Researcher: The target is a DUF1801 domain-containing protein from the Terrabacteria group: MKERAREAKAEARAKKNREAGESDLLAKIAEMPEHDRMLATRLHEIISENAPDLWPKTWYGQPAYAIEGKSVVCFFQAASKFNTRYATLGFQHDANLDDGNMWPTAFAVTDLTPADEERIAALVRKAVS

The starting design is a 92-residue minibinder: QELTEEEVEREQEEIAEDLEEELRYAGPDPEFIRIIMKKFREFMKEFKIELKKKGFTPENRKKYKKDLRFFRQMAFQEALQSELYRARRERR

A model of the two together, with the target as the first chain:
């Protein structure tokens, strides 16, 4: 019974923390100019659907995704954040994207076609595999 | 040993001054420099917020500086290159 009670408390705390992280992430997306906001929102949907074990959070004021208690796996940087020509979908060292001698660490994103979304979904699934 | 908030702020300002000097050397429009330095200082507030939540320990400061170096190199460098690209096209 003590073990079950500790597990239930831990599960409730984890759920609350995950919801807080997503709330913070969505608030940052809402602050973005329209085009960045559309990209970030769509990417959030894709990542949430394809990597449900990644917890949404903010990372230095930007949307990010990490396995609980671990480093960021991927993040989104709005083009408006630093006045760049494109937004960035970036992957950190904990993303399981190693593939021989070369693999992607970031993508410039100006728009998302259905084909782009399918590519990102597959990449995100691979990153967490 | 923990750093004080004042020590962190001083370190952040030194980093900002170094970046501004780099931008002036690279030669973009002074108005661009003003905009980017404003955005950079706003971004540095996020770093201080994160560090304050975790505590100003040497370990947290080390991770903070590593992350800041990453963003300075990957984000601010891209902002500068984006501006230089736009300026070159406008002169045509």
């Amino acid at each position: 019974m003590k073990e079950r009670a500790r597990e239930a408390k831990a599960e409730a705390r984890a759920k609350k923390n995950r919801e807080a992280g997503e709330s913070d992430l969505l608030a940052k997306i809402a602050e973005m100019p329209e085009h960045d906001r559309m990209l970030a929102t769509r990417l959030h949907e894709i990542i949430s659907e394809n990597a449900p074990d990644l917890w949404p959070k903010t990372w230095y004021g930007q949307p990010a995704y990490a396995i609980e208690g671990k480093s960021v796996v991927c993040f989104f940087q709005a083009a408006s954040k630093f006045n760049t020509r494109y937004a960035t979908l970036g992957f950190q060292h904990d993303a399981n994207l190693d593939d021989g001698n070369m693999w992607p660490t970031a993508f410039a994103v100006t728009d998302l076609t259905p084909a782009d979304e399918e590519r990102i979904a597959a990449l995100v699934r691979k990153a967490v595999s | 040993q923990e750093l004080t908030e004042e020590e962190v702020e001083r370190e952040q300002e030194e980093i900002a001054e170094d970046l501004e000097e780099e931008l002036r050397y690279a030669g973009p429009d002074p108005e661009f420099i003003r905009i980017i330095m404003k955005k950079f200082r706003e971004f540095m507030k996020e770093f201080k917020i994160e560090l304050k939540k975790k505590g100003f320990t040497p370990e947290n400061r080390k991770k903070y500086k590593k992350d800041l170096r990453f963003f300075r190199q990957m984000a601010f460098q891209e902002a500068l290159q984006s501006e230089l690209y736009r300026a070159r096209r406008e002169r045509r």

Where do they meet?

Modeller: The binder's second and third helices cover an aromatic patch formed by target Trp59, Tyr60, Phe75 and Phe82, and reach the target's loop from Asn83 to Tyr86. All structures and binding effects here are computed, not measured.

Researcher: The first mutant changes binder glutamate 50 to glutamine and tyrosine 64 to leucine. Glu50 rests against target Tyr60, which Tyr64 only grazes. What happens?

Modeller: It ranks far worse than the start. The model cannot place it reliably, so neither mutation can be singled out.

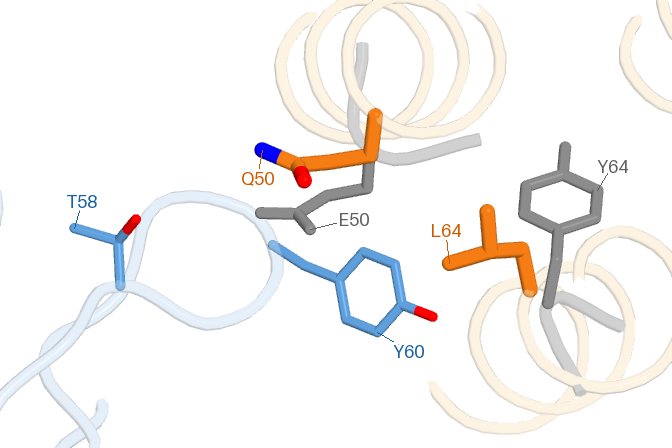
Glutamate 50 to glutamine and tyrosine 64 to leucine, overlaid on the earlier pose near target Tyr60, with old side chains gray, new ones orange and target residues blue. Each close-up shows one of several predicted models, with close polar atoms joined by dashes; the text follows the consensus of the predictions, so the two can differ.

Researcher: What about isoleucine 36 to alanine, lysine 39 to arginine and glutamate 50 to glutamine? Ile36 skims target Phe82 and Asn83, while Lys39 contacts both and hydrogen-bonds to the target's Ser80 backbone.

Modeller: This mutant is far less likely to bind, by the model. No dependable arrangement emerges to show why.

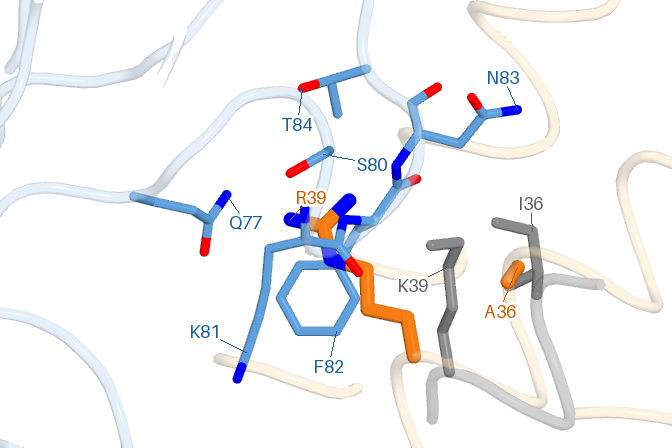
Lysine 39 to arginine and isoleucine 36 to alanine, overlaid on the earlier pose near target Ser80, Phe82 and Asn83.

Researcher: And glutamate 50 to glutamine with arginine 92 to glutamine? Arg92 ends the binder and has no lasting target contact.

Modeller: The pair ranks far worse, with its placement uncertain. Gln50 is common to these mutants, but never appears alone.

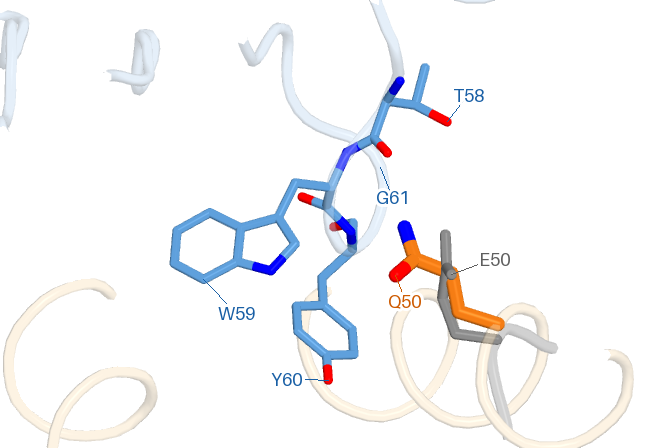
Glutamate 50 to glutamine, overlaid on the earlier pose near target Trp59 and Tyr60.

Researcher: Next come glutamate 46 to aspartate, phenylalanine 47 to leucine and tyrosine 85 to phenylalanine. Glu46 forms a salt bridge with target Lys28 and, like Phe47, touches target Tyr60. Binder Tyr85 lies against target Arg85.

Modeller: They are predicted to be very harmful, and leave no trustworthy structure. The shorter aspartate might struggle to reach the lysine, though any of the three could be responsible.

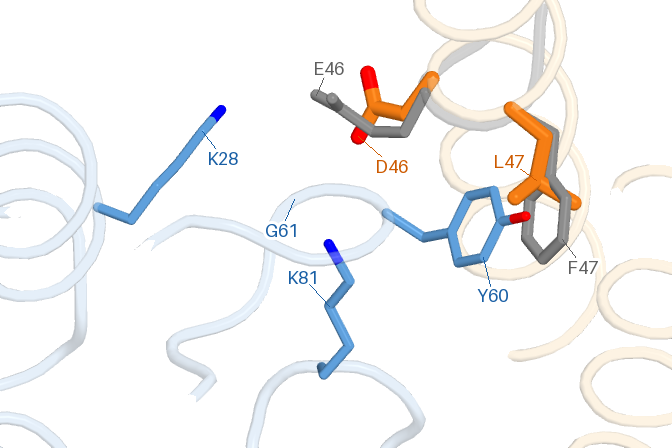
Glutamate 46 to aspartate and phenylalanine 47 to leucine, overlaid on the earlier pose near target Lys28 and Tyr60.

Researcher: In the third helix, take tyrosine 64 to phenylalanine, aspartate 67 to isoleucine and glutamate 78 to isoleucine. Asp67 hydrogen-bonds to target Tyr60, and Glu78 to target Tyr86.

Modeller: Binding is predicted to be much weaker. The new contacts are unclear, but isoleucine side chains cannot make either hydrogen bond, which may contribute.

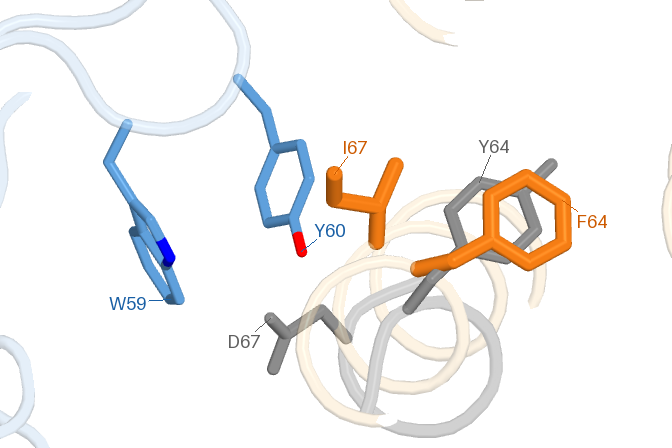
Aspartate 67 to isoleucine and tyrosine 64 to phenylalanine, overlaid on the earlier pose near target Trp59 and Tyr60.

Researcher: How about phenylalanine 43 to threonine, phenylalanine 47 to histidine and aspartate 67 to tyrosine? All three old residues touch target Tyr60, and Phe43 also meets target Lys81 and Phe82.

Modeller: That ranks far worse, and the model finds no convincing fit. Replacing so much of the tyrosine's surroundings probably spoils its pocket.

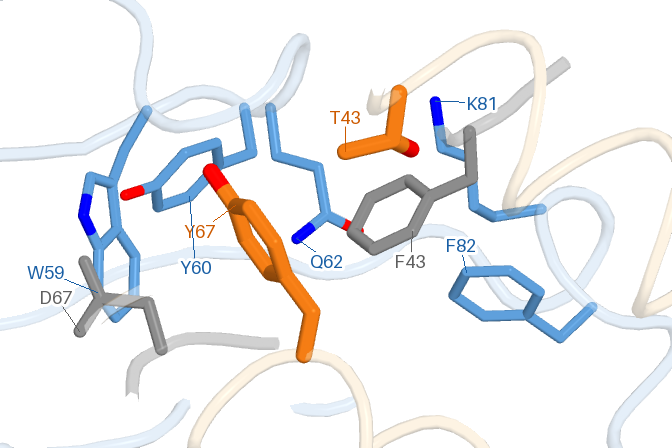
Phenylalanine 43 to threonine and aspartate 67 to tyrosine, overlaid on the earlier pose near target Tyr60 and Phe82.

Researcher: Consider serine 82 to alanine and tyrosine 85 to arginine. Both old residues contact target Arg85, with Ser82 hydrogen-bonding to its backbone.

Modeller: These are predicted to destabilize the complex greatly, so the start remains the best design so far. The geometry is unresolved, but losing serine's hydroxyl and bringing two arginines together could both hurt.

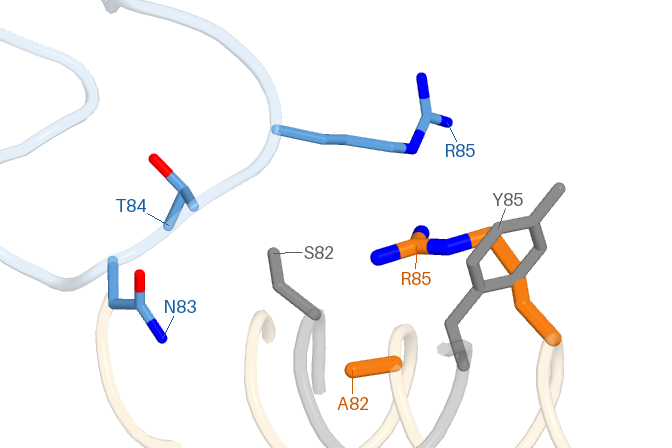
Serine 82 to alanine and tyrosine 85 to arginine, beside target Thr84 and Arg85.

Researcher: What of phenylalanine 32 to tyrosine, glutamate 50 to glutamine and glutamate 78 to lysine? Phe32 has no stable target contact, while the glutamates meet target Tyr60 and Tyr86, respectively.

Modeller: This mutant ranks better and becomes the best design so far. Lys78 hydrogen-bonds to target Gln77 and Thr88 and lies along target Phe82, Thr84 and Tyr86. Gln50 hydrogen-bonds to the target's Tyr60 backbone, and Tyr32 brushes target Phe82 and Asn83.

The new bonds may outweigh lost contacts at binder Ala79 and Ser82, and a like-charge approach between binder Lys54 and target Lys57. Gln50 is evidently tolerable in this company, despite the earlier results.

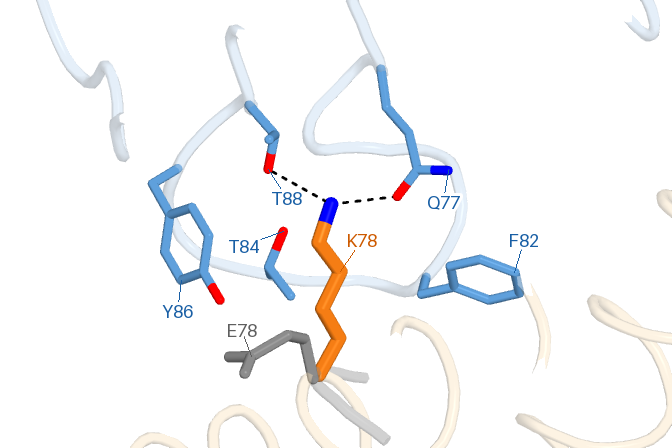
Glutamate 78 to lysine, among target Gln77, Tyr86 and Thr88.

Researcher: On that design, take glutamine 73 to asparagine, methionine 74 to leucine and alanine 75 to valine. Gln73 has no regular target partner, Met74 touches target Phe75, and binder Ala75 touches target Phe82.

Modeller: It is predicted to bind more tightly, and all three carry forward. Leu74 touches target Thr88 as well as Phe75, Val75 stays against target Phe82, and Asn73 remains unengaged. Binder Tyr32 and Ile35 also settle against target Asn83, the tyrosine hydrogen-bonding to its backbone. The branched hydrophobic side chains may fill the interface better.

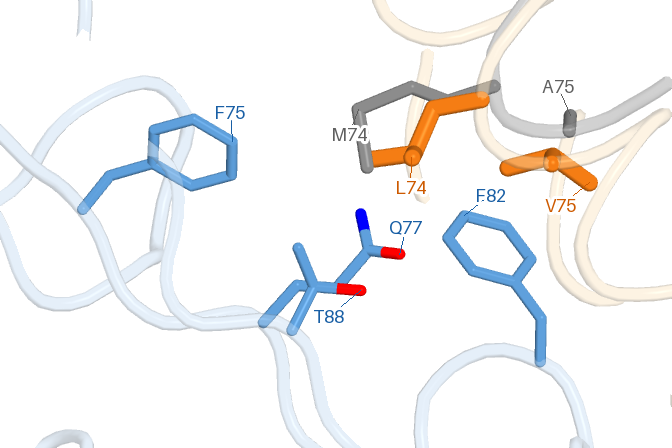
Methionine 74 to leucine and alanine 75 to valine, near target Phe75, Phe82 and Thr88.

Researcher: And phenylalanine 43 to leucine with tyrosine 64 to leucine? Both rings now touch target Tyr60, and Phe43 also reaches target Gln62, Lys81 and Phe82.

Modeller: That ranks worse. Leu64 keeps its contact, but Leu43 retains only target Phe82, suggesting that leucine is too small to span the site.

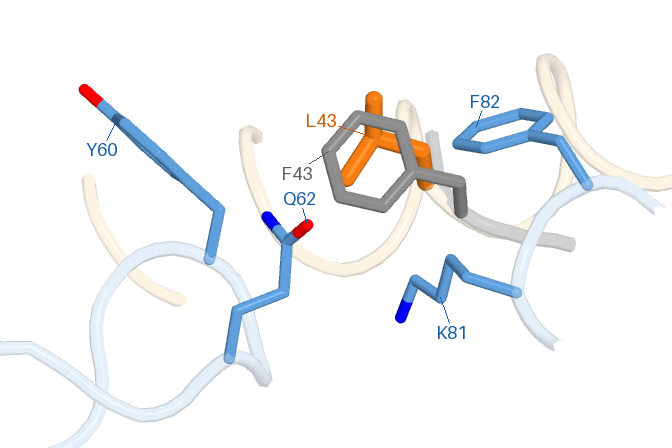
Phenylalanine 43 to leucine, among target Tyr60, Gln62, Lys81 and Phe82.

Researcher: Next are lysine 54 to glutamate and glutamine 81 to aspartate. Lys54 now lacks a consistent target contact, and Gln81 leans on target Tyr86.

Modeller: The pair is predicted to be helpful and is kept. Asp81 preserves that contact and adds a salt bridge to target Arg85, plausibly the source of the gain, since Glu54 finds no regular partner.

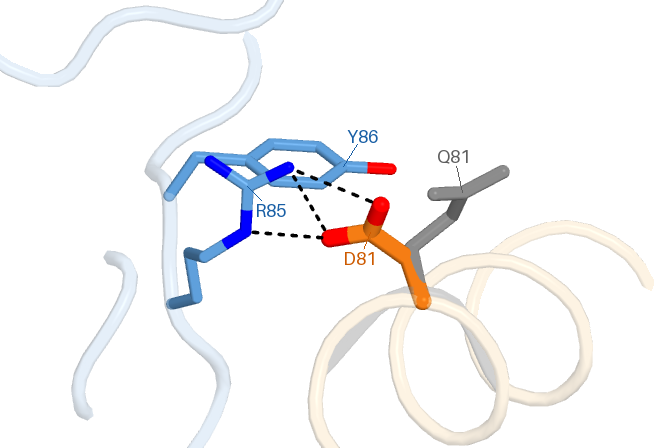
Glutamine 81 to aspartate, beside target Arg85 and Tyr86.

Researcher: What about isoleucine 36 to valine, phenylalanine 47 to methionine and lysine 62 to arginine? Ile36 meets target Phe82, Phe47 meets target Tyr60, and Lys62 has no lasting contact.

Modeller: They are predicted to be harmless but no improvement, and are not kept. Met47 still touches target Tyr60, while Val36 only grazes target Phe82. Binder Asp67 gains contact with target Trp59, perhaps offsetting packing lost by binder Glu46 and Tyr64.

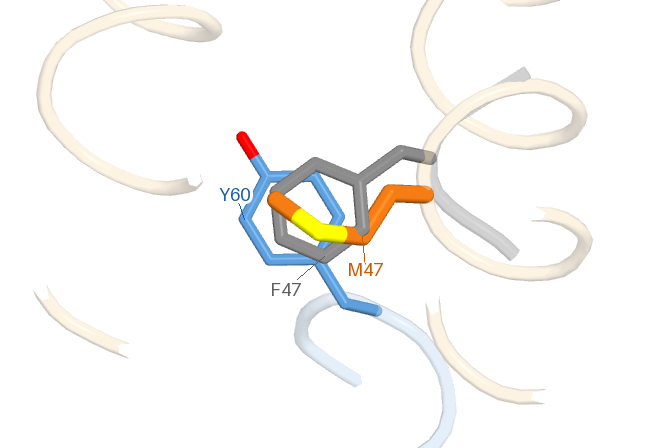
Phenylalanine 47 to methionine, beside target Tyr60.

Researcher: Consider phenylalanine 40 to lysine, alanine 79 to lysine and serine 82 to histidine. Phe40 touches target Phe82, Ala79 skims target Thr84, and binder Ser82 again hydrogen-bonds to the target's Arg85 backbone.

Modeller: By the model, this mutant is far less likely to bind, and it has no reliable placement. Charge beside the aromatic patch or crowding at the target's loop could be responsible.

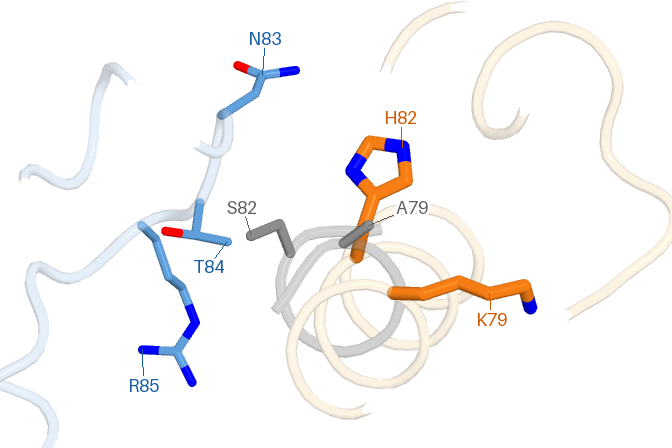
Serine 82 to histidine and alanine 79 to lysine, near target Thr84 and Arg85.

Researcher: How about phenylalanine 40 to tyrosine, phenylalanine 47 to tryptophan and leucine 74 to lysine? The rings touch target Phe82 and Tyr60, respectively, and Leu74 touches target Phe75 and Thr88.

Modeller: It ranks far worse. Both new rings keep their partners, but Lys74 loses its own and merely brushes target Ala106. Binder Tyr32 and Tyr64 also lose packing. A charge in leucine's hydrophobic spot is the likeliest cause, though it is not isolated.

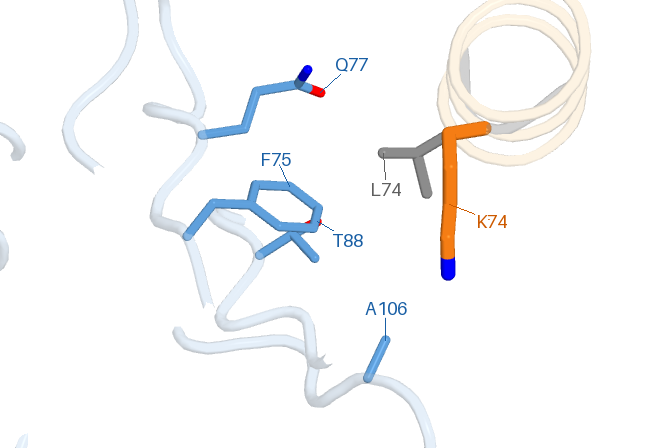
Leucine 74 to lysine, near target Phe75, Thr88 and Ala106.

Researcher: And tyrosine 32 to serine, phenylalanine 43 to leucine and lysine 66 to alanine? Tyr32 holds target Asn83, Phe43 spans target Tyr60 to Phe82, and Lys66 has no regular partner.

Modeller: This mutant is predicted to bind much more weakly. Ser32 loses its hold, Leu43 again keeps only target Phe82, and binder Ile35 and Ile36 lose contacts too. The shorter replacements for both rings probably lack the necessary reach.

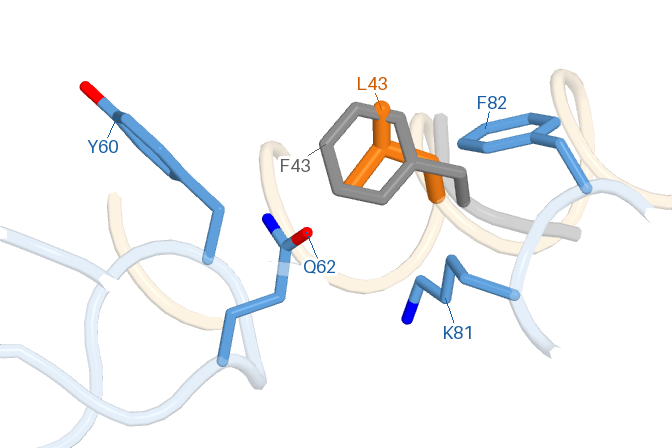
Phenylalanine 43 to leucine, near target Tyr60 and Phe82.

Researcher: Take phenylalanine 47 to asparagine and lysine 78 to leucine. Phe47 rests on target Tyr60, while Lys78 hydrogen-bonds to target Gln77, Thr88 and the Tyr86 backbone.

Modeller: Together they are predicted to be very harmful, leaving the complex ill defined. Leucine cannot supply those hydrogen bonds and asparagine offers little hydrophobic surface, so either might explain it.

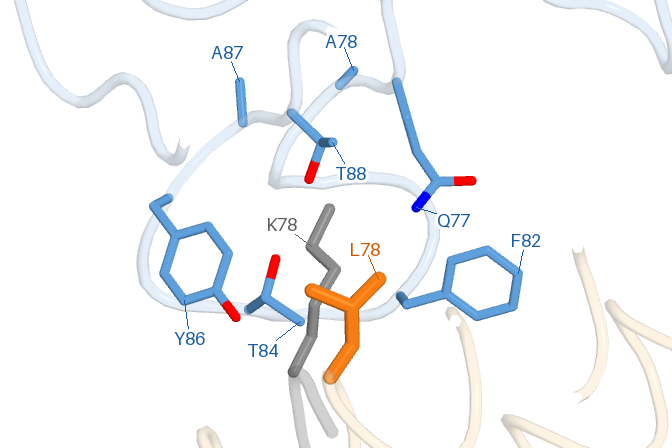
Lysine 78 to leucine, among target Gln77, Tyr86 and Thr88.

Researcher: What of phenylalanine 70 to tyrosine, leucine 80 to valine and serine 82 to threonine? Phe70 touches target Phe75, Leu80 has no stable contact, and Ser82 meets target Thr84 and the Arg85 backbone.

Modeller: They are predicted to stabilize the complex and are kept. Tyr70 retains its packing and adds a hydrogen bond to target Gln92, which may explain the gain. Thr82 preserves serine's contacts and Val80 stays unengaged, while binder Ile35 slips off target Asn83.

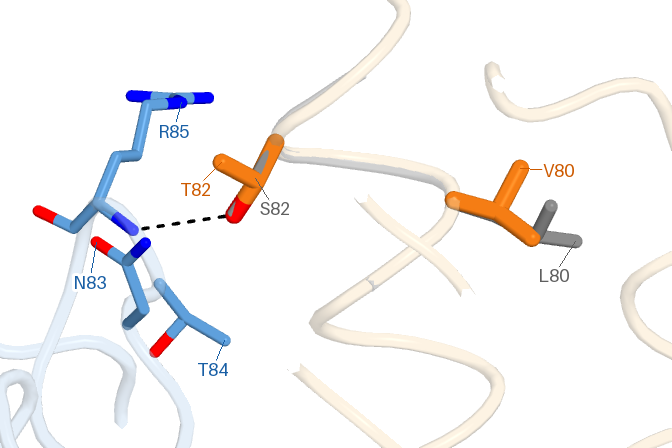
Serine 82 to threonine and leucine 80 to valine, with target Thr84 and Arg85.

Researcher: Which design is best overall?

Modeller: That last mutant, which ranks far better than the start and has a confidently predicted interface: QELTEEEVEREQEEIAEDLEEELRYAGPDPEYIRIIMKKFREFMKEFKIQLKKEGFTPENRKKYKKDLRYFRNLVFQKAVDTELYRARRERR

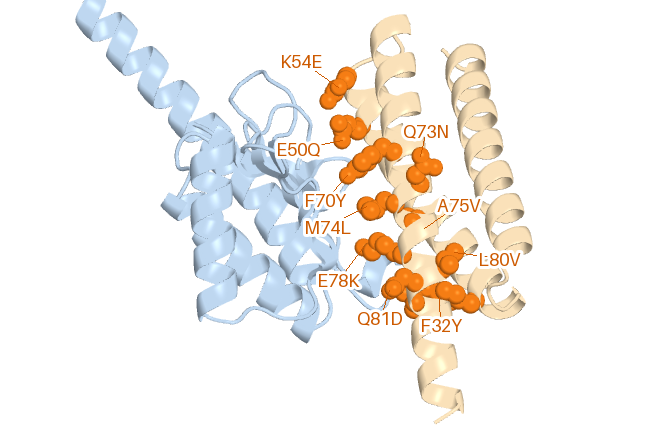
The final complex, with the target pale blue, the binder pale orange and side chains that differ from the start as orange spheres.

Researcher: So what does this target want from a binder?

Modeller: The predictions favor a hydrophobic center with polar contacts around it, though every mutation comes in a group and individual credit is inferred. Binder Phe43 bridges target Tyr60 and Phe82, supported across the aromatic patch by binder Phe40, Phe47, Phe71, Leu74 and Val75. Methionine also seems acceptable at 47.

Around that center, they favor acids at binder 46 and 81, facing target Lys28 and Arg85, and lysine at 78, reaching target Gln77 and Thr88. Binder Gln50 and Asp67 hydrogen-bond to target Tyr60, tyrosines at 32 and 70 reach target Asn83 and Gln92, and a small hydroxyl-bearing residue at 82 suits the target's loop backbone.

They disfavor combinations that shrink binder Phe43 or Tyr32, put charge at 40 or 74, make 47 polar, crowd 79 and 82, or replace the hydrogen-bonding side chains at 67 and 78 with purely hydrophobic ones.